# Mutating a nanobody against RecX

The target is the regulatory protein RecX from an unclassified Acidobacteriota bacterium: MNEIYGHALKLLSARDYTVAKLREKLEAKFGRVPDEVLDRLIRKRFLDDRRFAENYVDKRKNRGAVALREELLARGVEADLAGEILAGSGWPSLPDAVKAKMNDWNLRAPLQSRDAGRLFRALLRLGYDEDAIREEIERLEQ

The binder starts as this nanobody: QVQLVESGGGLVQVGGSLRLSCVVSGSGYSNSFMGWYRQAPGKRREMVADISYSGNAEYAGSVKGRFTISRDNAKKTSYLQMNNVKPEDTGVYYCRLWGSTDYWGQGTQVTVSS

Structure prediction before any mutation:
Amino acid sequence: MNEIYGHALKLLSARDYTVAKLREKLEAKFGRVPDEVLDRLIRKRFLDDRRFAENYVDKRKNRGAVALREELLARGVEADLAGEILAGSGWPSLPDAVKAKMNDWNLRAPLQSRDAGRLFRALLRLGYDEDAIREEIERLEQ
Amino acid sequence: QVQLVESGGGLVQVGGSLRLSCVVSGSGYSNSFMGWYRQAPGKRREMVADISYSGNAEYAGSVKGRFTISRDNAKKTSYLQMNNVKPEDTGVYYCRLWGSTDYWGQGTQVTVSS
Repeated sequence: MNEIYGHALKLLSARDYTVAKLREKLEAKFGRVPDEVLDRLIRKRFLDDRRFAENYVDKRKNRGAVALREELLARGVEADLAGEILAGSGWPSLPDAVKAKMNDWNLRAPLQSRDAGRLFRALLRLGYDEDAIREEIERLEQ
Repeated sequence: QVQLVESGGGLVQVGGSLRLSCVVSGSGYSNSFMGWYRQAPGKRREMVADISYSGNAEYAGSVKGRFTISRDNAKKTSYLQMNNVKPEDTGVYYCRLWGSTDYWGQGTQVTVSS
């Protein structure tokens, strides 16, 4: 127990983990890991899946909600929690997202067809409504 | 959001038994602890028991051997079985969901009478 807990603290000092991923890492080294090790880490706030998910999303908002949900699940965040974190405020409105992408990609209206298609796919990947995207981009092609 | 609803409080005689329940709705239940706390009038809220998602329980010394905490993760529910109750067990009992979150119920009154 103390050896496994000590190693867990060392791993956590280097980077954050979800409960599931830290368990996998510890099991790979030690075999079975007593639940009391993970329970203690959670009690001490060294493990916190909400903190992990919030930080993960905050650093990667350019990836979009659809991709980030899959990444959170793959990293051991429970589906309900992933959904809650992604549904939280902080995603830009469609007009603001369009403005940001056009700035990032150095695009100006009127958009060429290739750039309009690229922008359409990027905004769809971010989770915006398809019909709203279409209207916005048609306006920009004129 | 998350809500915790306690039930099962009421009047119980010294030496008797009572079972409290707390149902959680919303997200954040997995890998969280469920706890029971109590507050007598004019006193600070104190921990009674808590239980990890995996089922490991801890108890206040004053209730050890008399109270049992359990949880049913499928129902997102915690139970506090109170046996051999004493007058000092009187108070408002609060359910807590904590870990990656920290939510409290509104409380349920337990009154131990002689």

The site is mostly helical and rich in charge. On the target, Asp39, Ile42 and Arg43 face the binder's Phe33 and CDR2. Arg45 and Arg50 meet CDR3, while Val19, Asp49, Glu78, Asp80 and Glu84 meet CDR1. Numbering runs sequentially along each chain, without an antibody scheme.

Every structure and outcome here is computed, and none is confirmed by experiment. Each mutant is built on the incumbent, the best design so far, and compared with it.

## D50N

Would D50N make the predicted complex more or less stable? Less stable. The binder's Asp50, in CDR2, forms a salt bridge with the target's Arg43, and the mutant has no reliable placement. Asparagine keeps the size but drops the charge, so the charge probably matters.

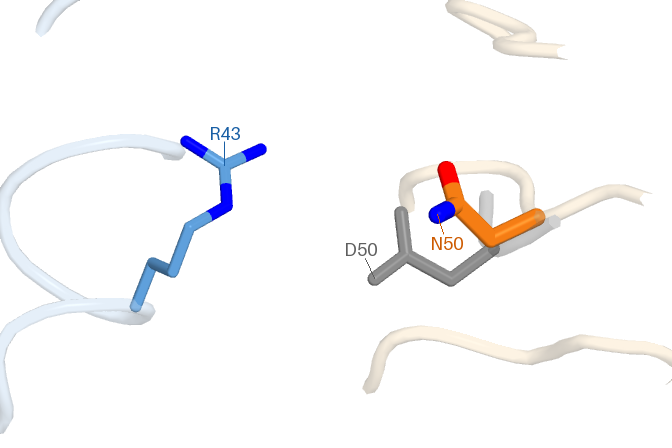
D50N beside target Arg43, with the old side chain gray, the new one orange and target residues blue. Throughout, dashed lines are the polar contacts of just the one model drawn; the text goes by what most predictions agree on, which may be fewer bonds.

## N31D

Does N31D bring stronger predicted binding? No, it weakens, and the pose becomes uncertain. In CDR1, Asn31 touches the target's Val19 and hydrogen-bonds to its Asp49. Aspartate likely replaces that bond with repulsion between two acids.

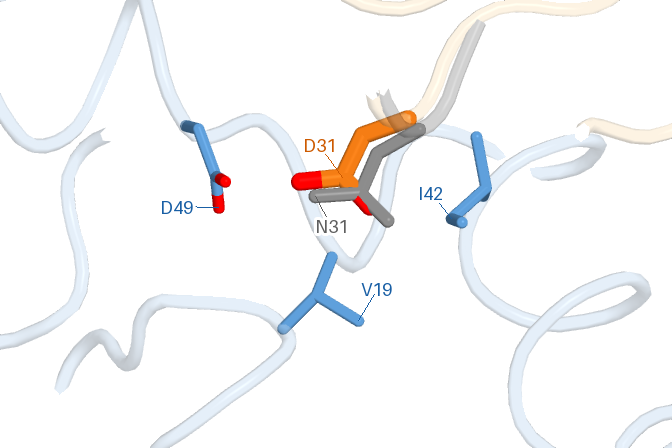
N31D overlaid on the earlier pose, with target Val19, Ile42 and Asp49.

## W98Q and S100L

Does the W98Q/S100L mutant lose or gain predicted affinity? It gains, and becomes the incumbent. In CDR3, Trp98 rested against the target's Arg43, whereas glutamine hydrogen-bonds to the Ile42 backbone and lies along Arg45. Leu100 gives up serine's backbone bond to target Arg50 but leans on both Arg50 and Arg51.

The binder's Ser27 also picks up contacts with Arg50 and Leu81. Neither mutation can be credited alone.

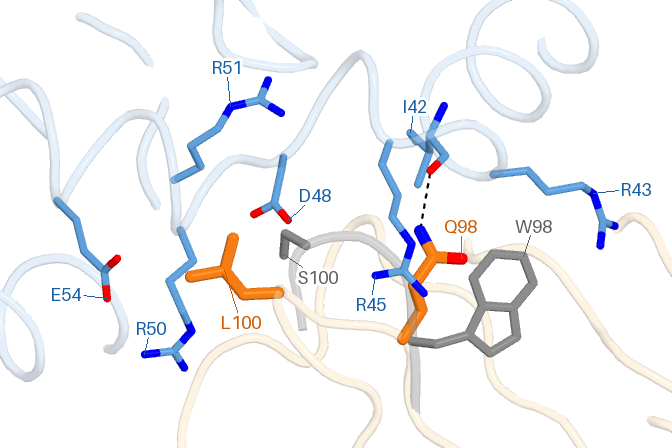
W98Q and S100L, with the old binder overlaid on the new pose, near target Ile42, Arg45, Arg50 and Arg51.

## S30R, S32N, G99S and Y103F

Do S30R, S32N, G99S and Y103F strengthen, weaken or preserve modelled binding? They strengthen it, and all four carry forward. In CDR1, Arg30 lies against the target's Glu78, a complementary charge where serine made a hydrogen bond. Asn32, previously a serine with no steady contact, grazes target Ile42.

In CDR3, Ser99 keeps glycine's backbone bond to target Arg45 and adds a hydrogen bond to Asp48, which the backbone of binder Leu100 now bonds to as well. Phe103 settles against target Arg50, which tyrosine only brushed. The gain belongs to the set.

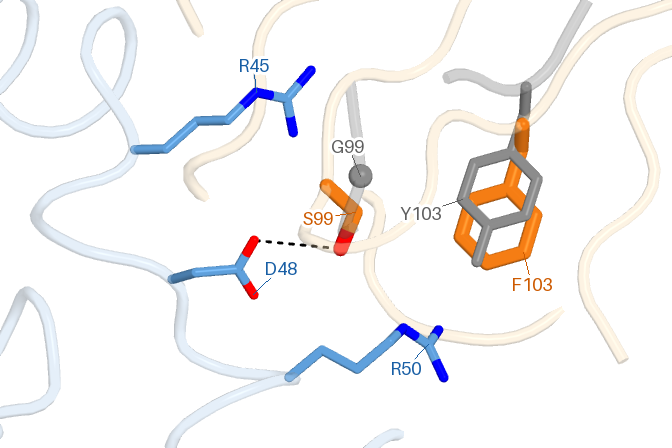
G99S and Y103F with target Arg45, Asp48 and Arg50.

## L100V

Is L100V predicted to be favourable for binding? Yes, and this mutant takes over as incumbent. Like leucine, valine touches the target's Arg51 and bonds to Asp48 through its backbone, while the binder's Ser99 loses its Asp48 bond. The contacts don't explain the gain.

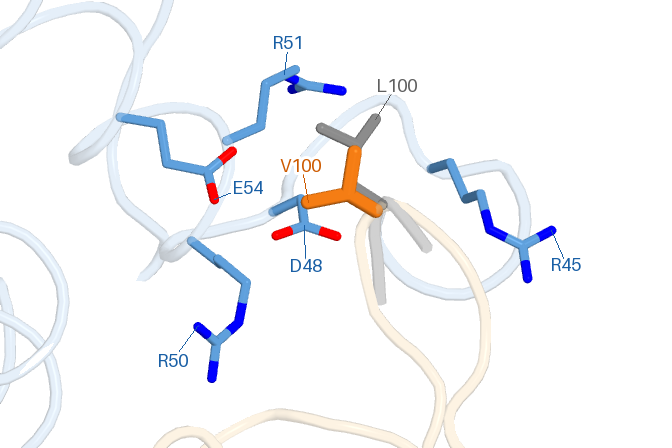
L100V among target Asp48, Arg50 and Arg51.

## Q98D

After Q98D, how well is the nanobody expected to bind? Much less well. Aspartate gains a salt bridge with the target's Arg45 but loses glutamine's bond to the Ile42 backbone. Elsewhere, binder Val100 gains contact with Asp48, and Ser27 loses its backbone bond to Arg50. Glutamine's reach and ability to donate a hydrogen bond seem worth more than the charge pair.

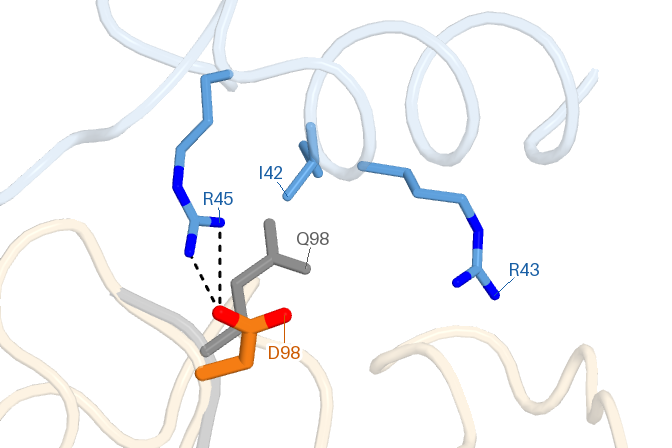
Q98D with target Ile42, Arg43 and Arg45.

## S52R and S54A

With S52R and S54A, would the modelled complex be more or less stable? Far less stable, with no dependable pose. Both CDR2 serines hydrogen-bond to the target's Asp39, and Ser54 also touches Asp35. Alanine cannot make that side-chain bond, and arginine may be too bulky despite its suitable charge.

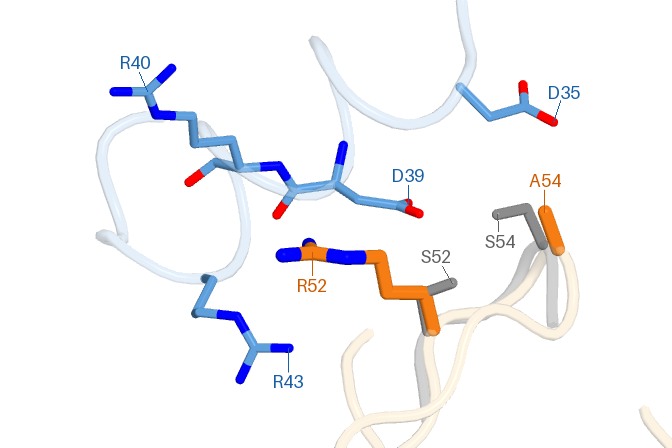
S52R and S54A overlaid on the earlier pose, near target Asp35, Asp39 and Arg43.

## R30K and S54K

Do R30K and S54K give stronger predicted binding? No, it weakens sharply, and the binder's position is unresolved. The incumbent's Arg30 forms a salt bridge with target Glu78, and its Ser54 bonds to Asp39. Lysine could in principle pair with either acid, so shape may matter as much as charge.

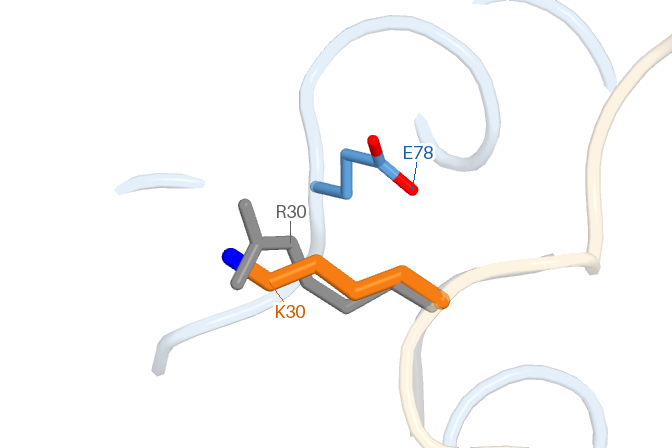
R30K overlaid on the earlier pose, beside target Glu78.

## N56R and F103V

Does predicted affinity rise or fall with N56R and F103V? It stays about level, so the incumbent remains. In CDR2, Arg56 trades asparagine's hydrogen bond to target Asp39 for salt bridges with Glu36 and Asp39. Val103 loses phenylalanine's contact with target Arg50. A gain and a loss may cancel, or both may matter little.

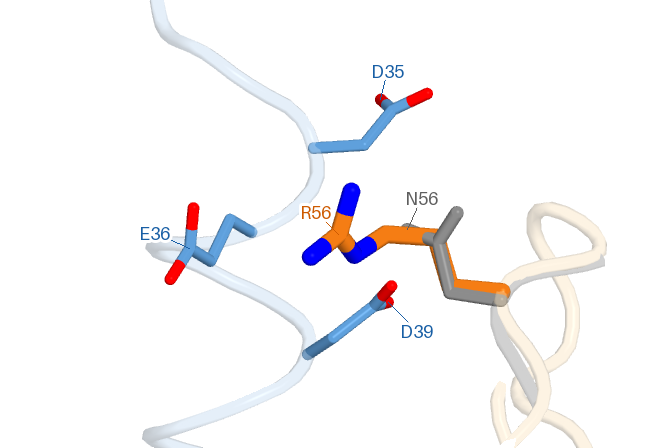
N56R with target Asp35, Glu36 and Asp39.

## F33Y, N56I, S99R and D102L

What is the best estimate for F33Y, N56I, S99R and D102L together? Binding is predicted to weaken greatly, and no trustworthy arrangement emerges. In the incumbent, Phe33 nestles against target Asp39, Ile42 and Arg43, Asn56 bonds to Asp39, and both Ser99 and Asp102 engage Arg45. The hydrophobic replacements cannot keep Asn56's hydrogen bond or Asp102's salt bridge, while tyrosine and arginine may crowd the interface.

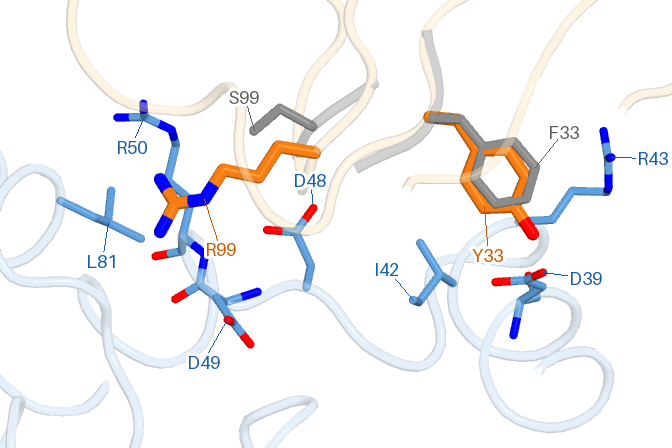
F33Y and S99R overlaid on the earlier pose, near target Asp39, Ile42, Arg43 and Asp48.

## S27W and D50W

Are S27W and D50W favourable in the prediction? No, strongly unfavourable, leaving the docking uncertain. The binder's Ser27 hydrogen-bonds to target Arg50 and Glu84 while touching Asp80 and Leu81, a setting that tryptophan may overfill. D50W also removes the acid that pairs with target Arg43.

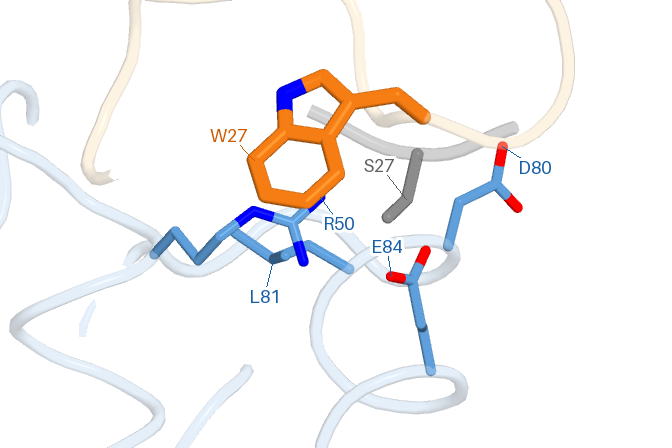
S27W overlaid on the earlier pose, among target Arg50, Asp80, Leu81 and Glu84.

## S27M, D50Q, E58W and V100Q

How well should the binder do after S27M, D50Q, E58W and V100Q? Probably far worse, and the model cannot place it with confidence. The binder's Asp50 and Glu58 both form salt bridges with target Arg43, and losing both acids is a plausible cause. Methionine also lacks Ser27's hydroxyl, and glutamine puts a longer, polar group where Val100 meets target Arg51.

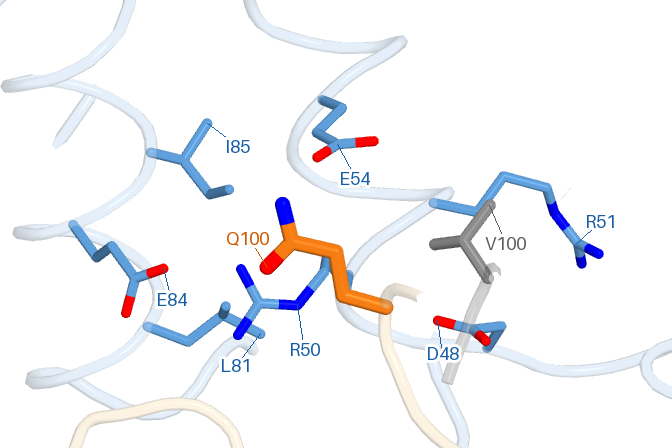
V100Q overlaid on the earlier pose, near target Asp48, Arg50 and Arg51.

## F33L and S99I

Would F33L and S99I raise or lower the complex's computed stability? They lower it greatly, with no settled pose. Leucine may cover target Asp39, Ile42 and Arg43 less well than a flat ring does. Branched isoleucine may disturb the loop where Ser99's backbone bonds to target Arg45.

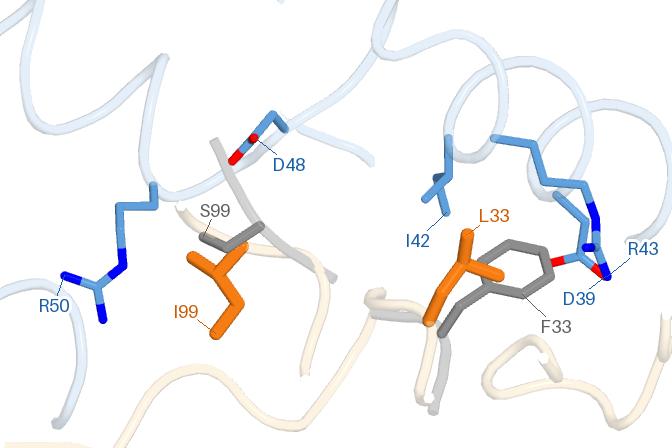
F33L and S99I with target Asp39, Ile42, Arg43 and Asp48.

## N31A and D50S

Is binding predicted to be stronger with N31A and D50S? No, far weaker, and the placement is again unreliable. Alanine cannot keep Asn31's hydrogen bond to target Asp49, and serine cannot keep Asp50's salt bridge to Arg43. Either loss could contribute.

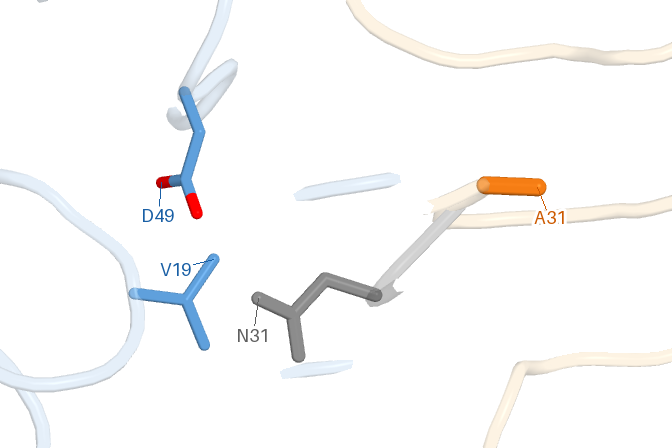
N31A overlaid on the earlier pose, with target Val19 and Asp49.

## G28S, N31Q, N56Y and V100S

Do G28S, N31Q, N56Y and V100S cost or add predicted affinity? They cost a great deal. Ser28 touches target Asp80, whereas glycine skimmed Arg50, and Gln31 keeps asparagine's contacts. Tyr56 leans on target Glu36 but drops the Asp39 bond. Ser100 shifts from target Asp48 and Arg51 to Arg45 and Arg50.

The binder's Gln98 gains a bond to the Arg43 backbone, but Ser27 loses its backbone bond to Arg50 and its contact with Asp80 and Leu81. These scattered losses may outweigh the additions.

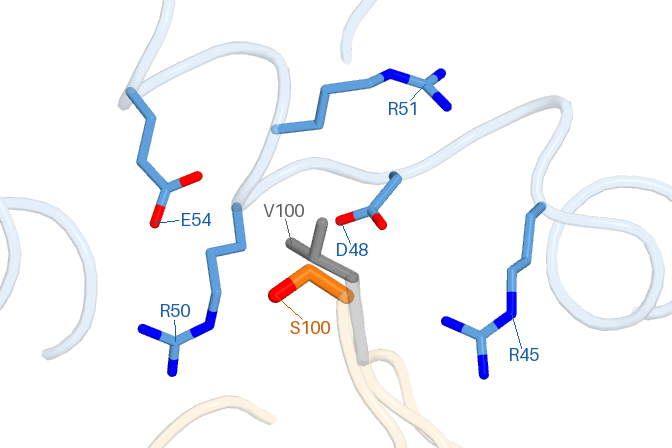
V100S among target Arg45, Asp48, Arg50 and Arg51.

## What RecX wants from a binder

The best design overall is the incumbent established by L100V: QVQLVESGGGLVQVGGSLRLSCVVSGSGYRNNFMGWYRQAPGKRREMVADISYSGNAEYAGSVKGRFTISRDNAKKTSYLQMNNVKPEDTGVYYCRLQSVTDFWGQGTQVTVSS

It carries S30R, S32N, W98Q, G99S, S100V and Y103F. It is predicted to bind far better than the start, with moderate confidence in the interface.

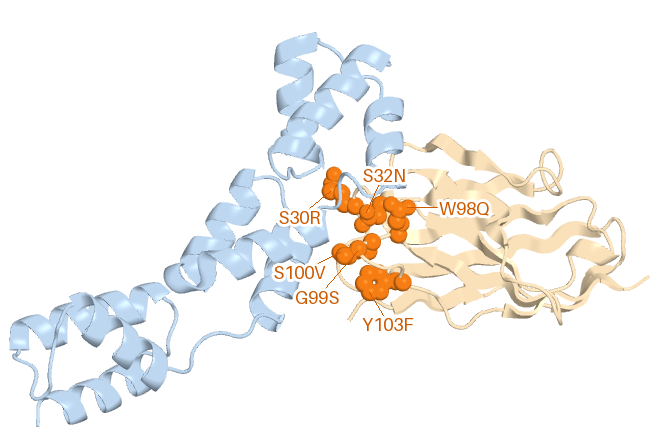
The final complex, with the target pale blue, the binder pale orange and side chains that differ from the start as orange spheres.

Single mutations give the clearest guidance. The predictions favor an acid at binder position 50 facing target Arg43, a neutral amide at 31 facing Asp49, glutamine over aspartate at 98, and valine over leucine at 100.

Grouped mutations suggest, less firmly, keeping the binder's Phe33 against target Ile42, Glu58 and Asp102 paired with target arginines, and Arg30 beside Glu78. They also favor small polar residues at binder positions 27, 52, 54 and 99. Positions 56 and 103 tolerate at least one joint change.

The predictions argue against neutralizing Asp50, placing an acid at 31 or 98, and putting bulky groups in place of the interface serines. Even on this highly charged surface, a new salt bridge does not guarantee better predicted binding.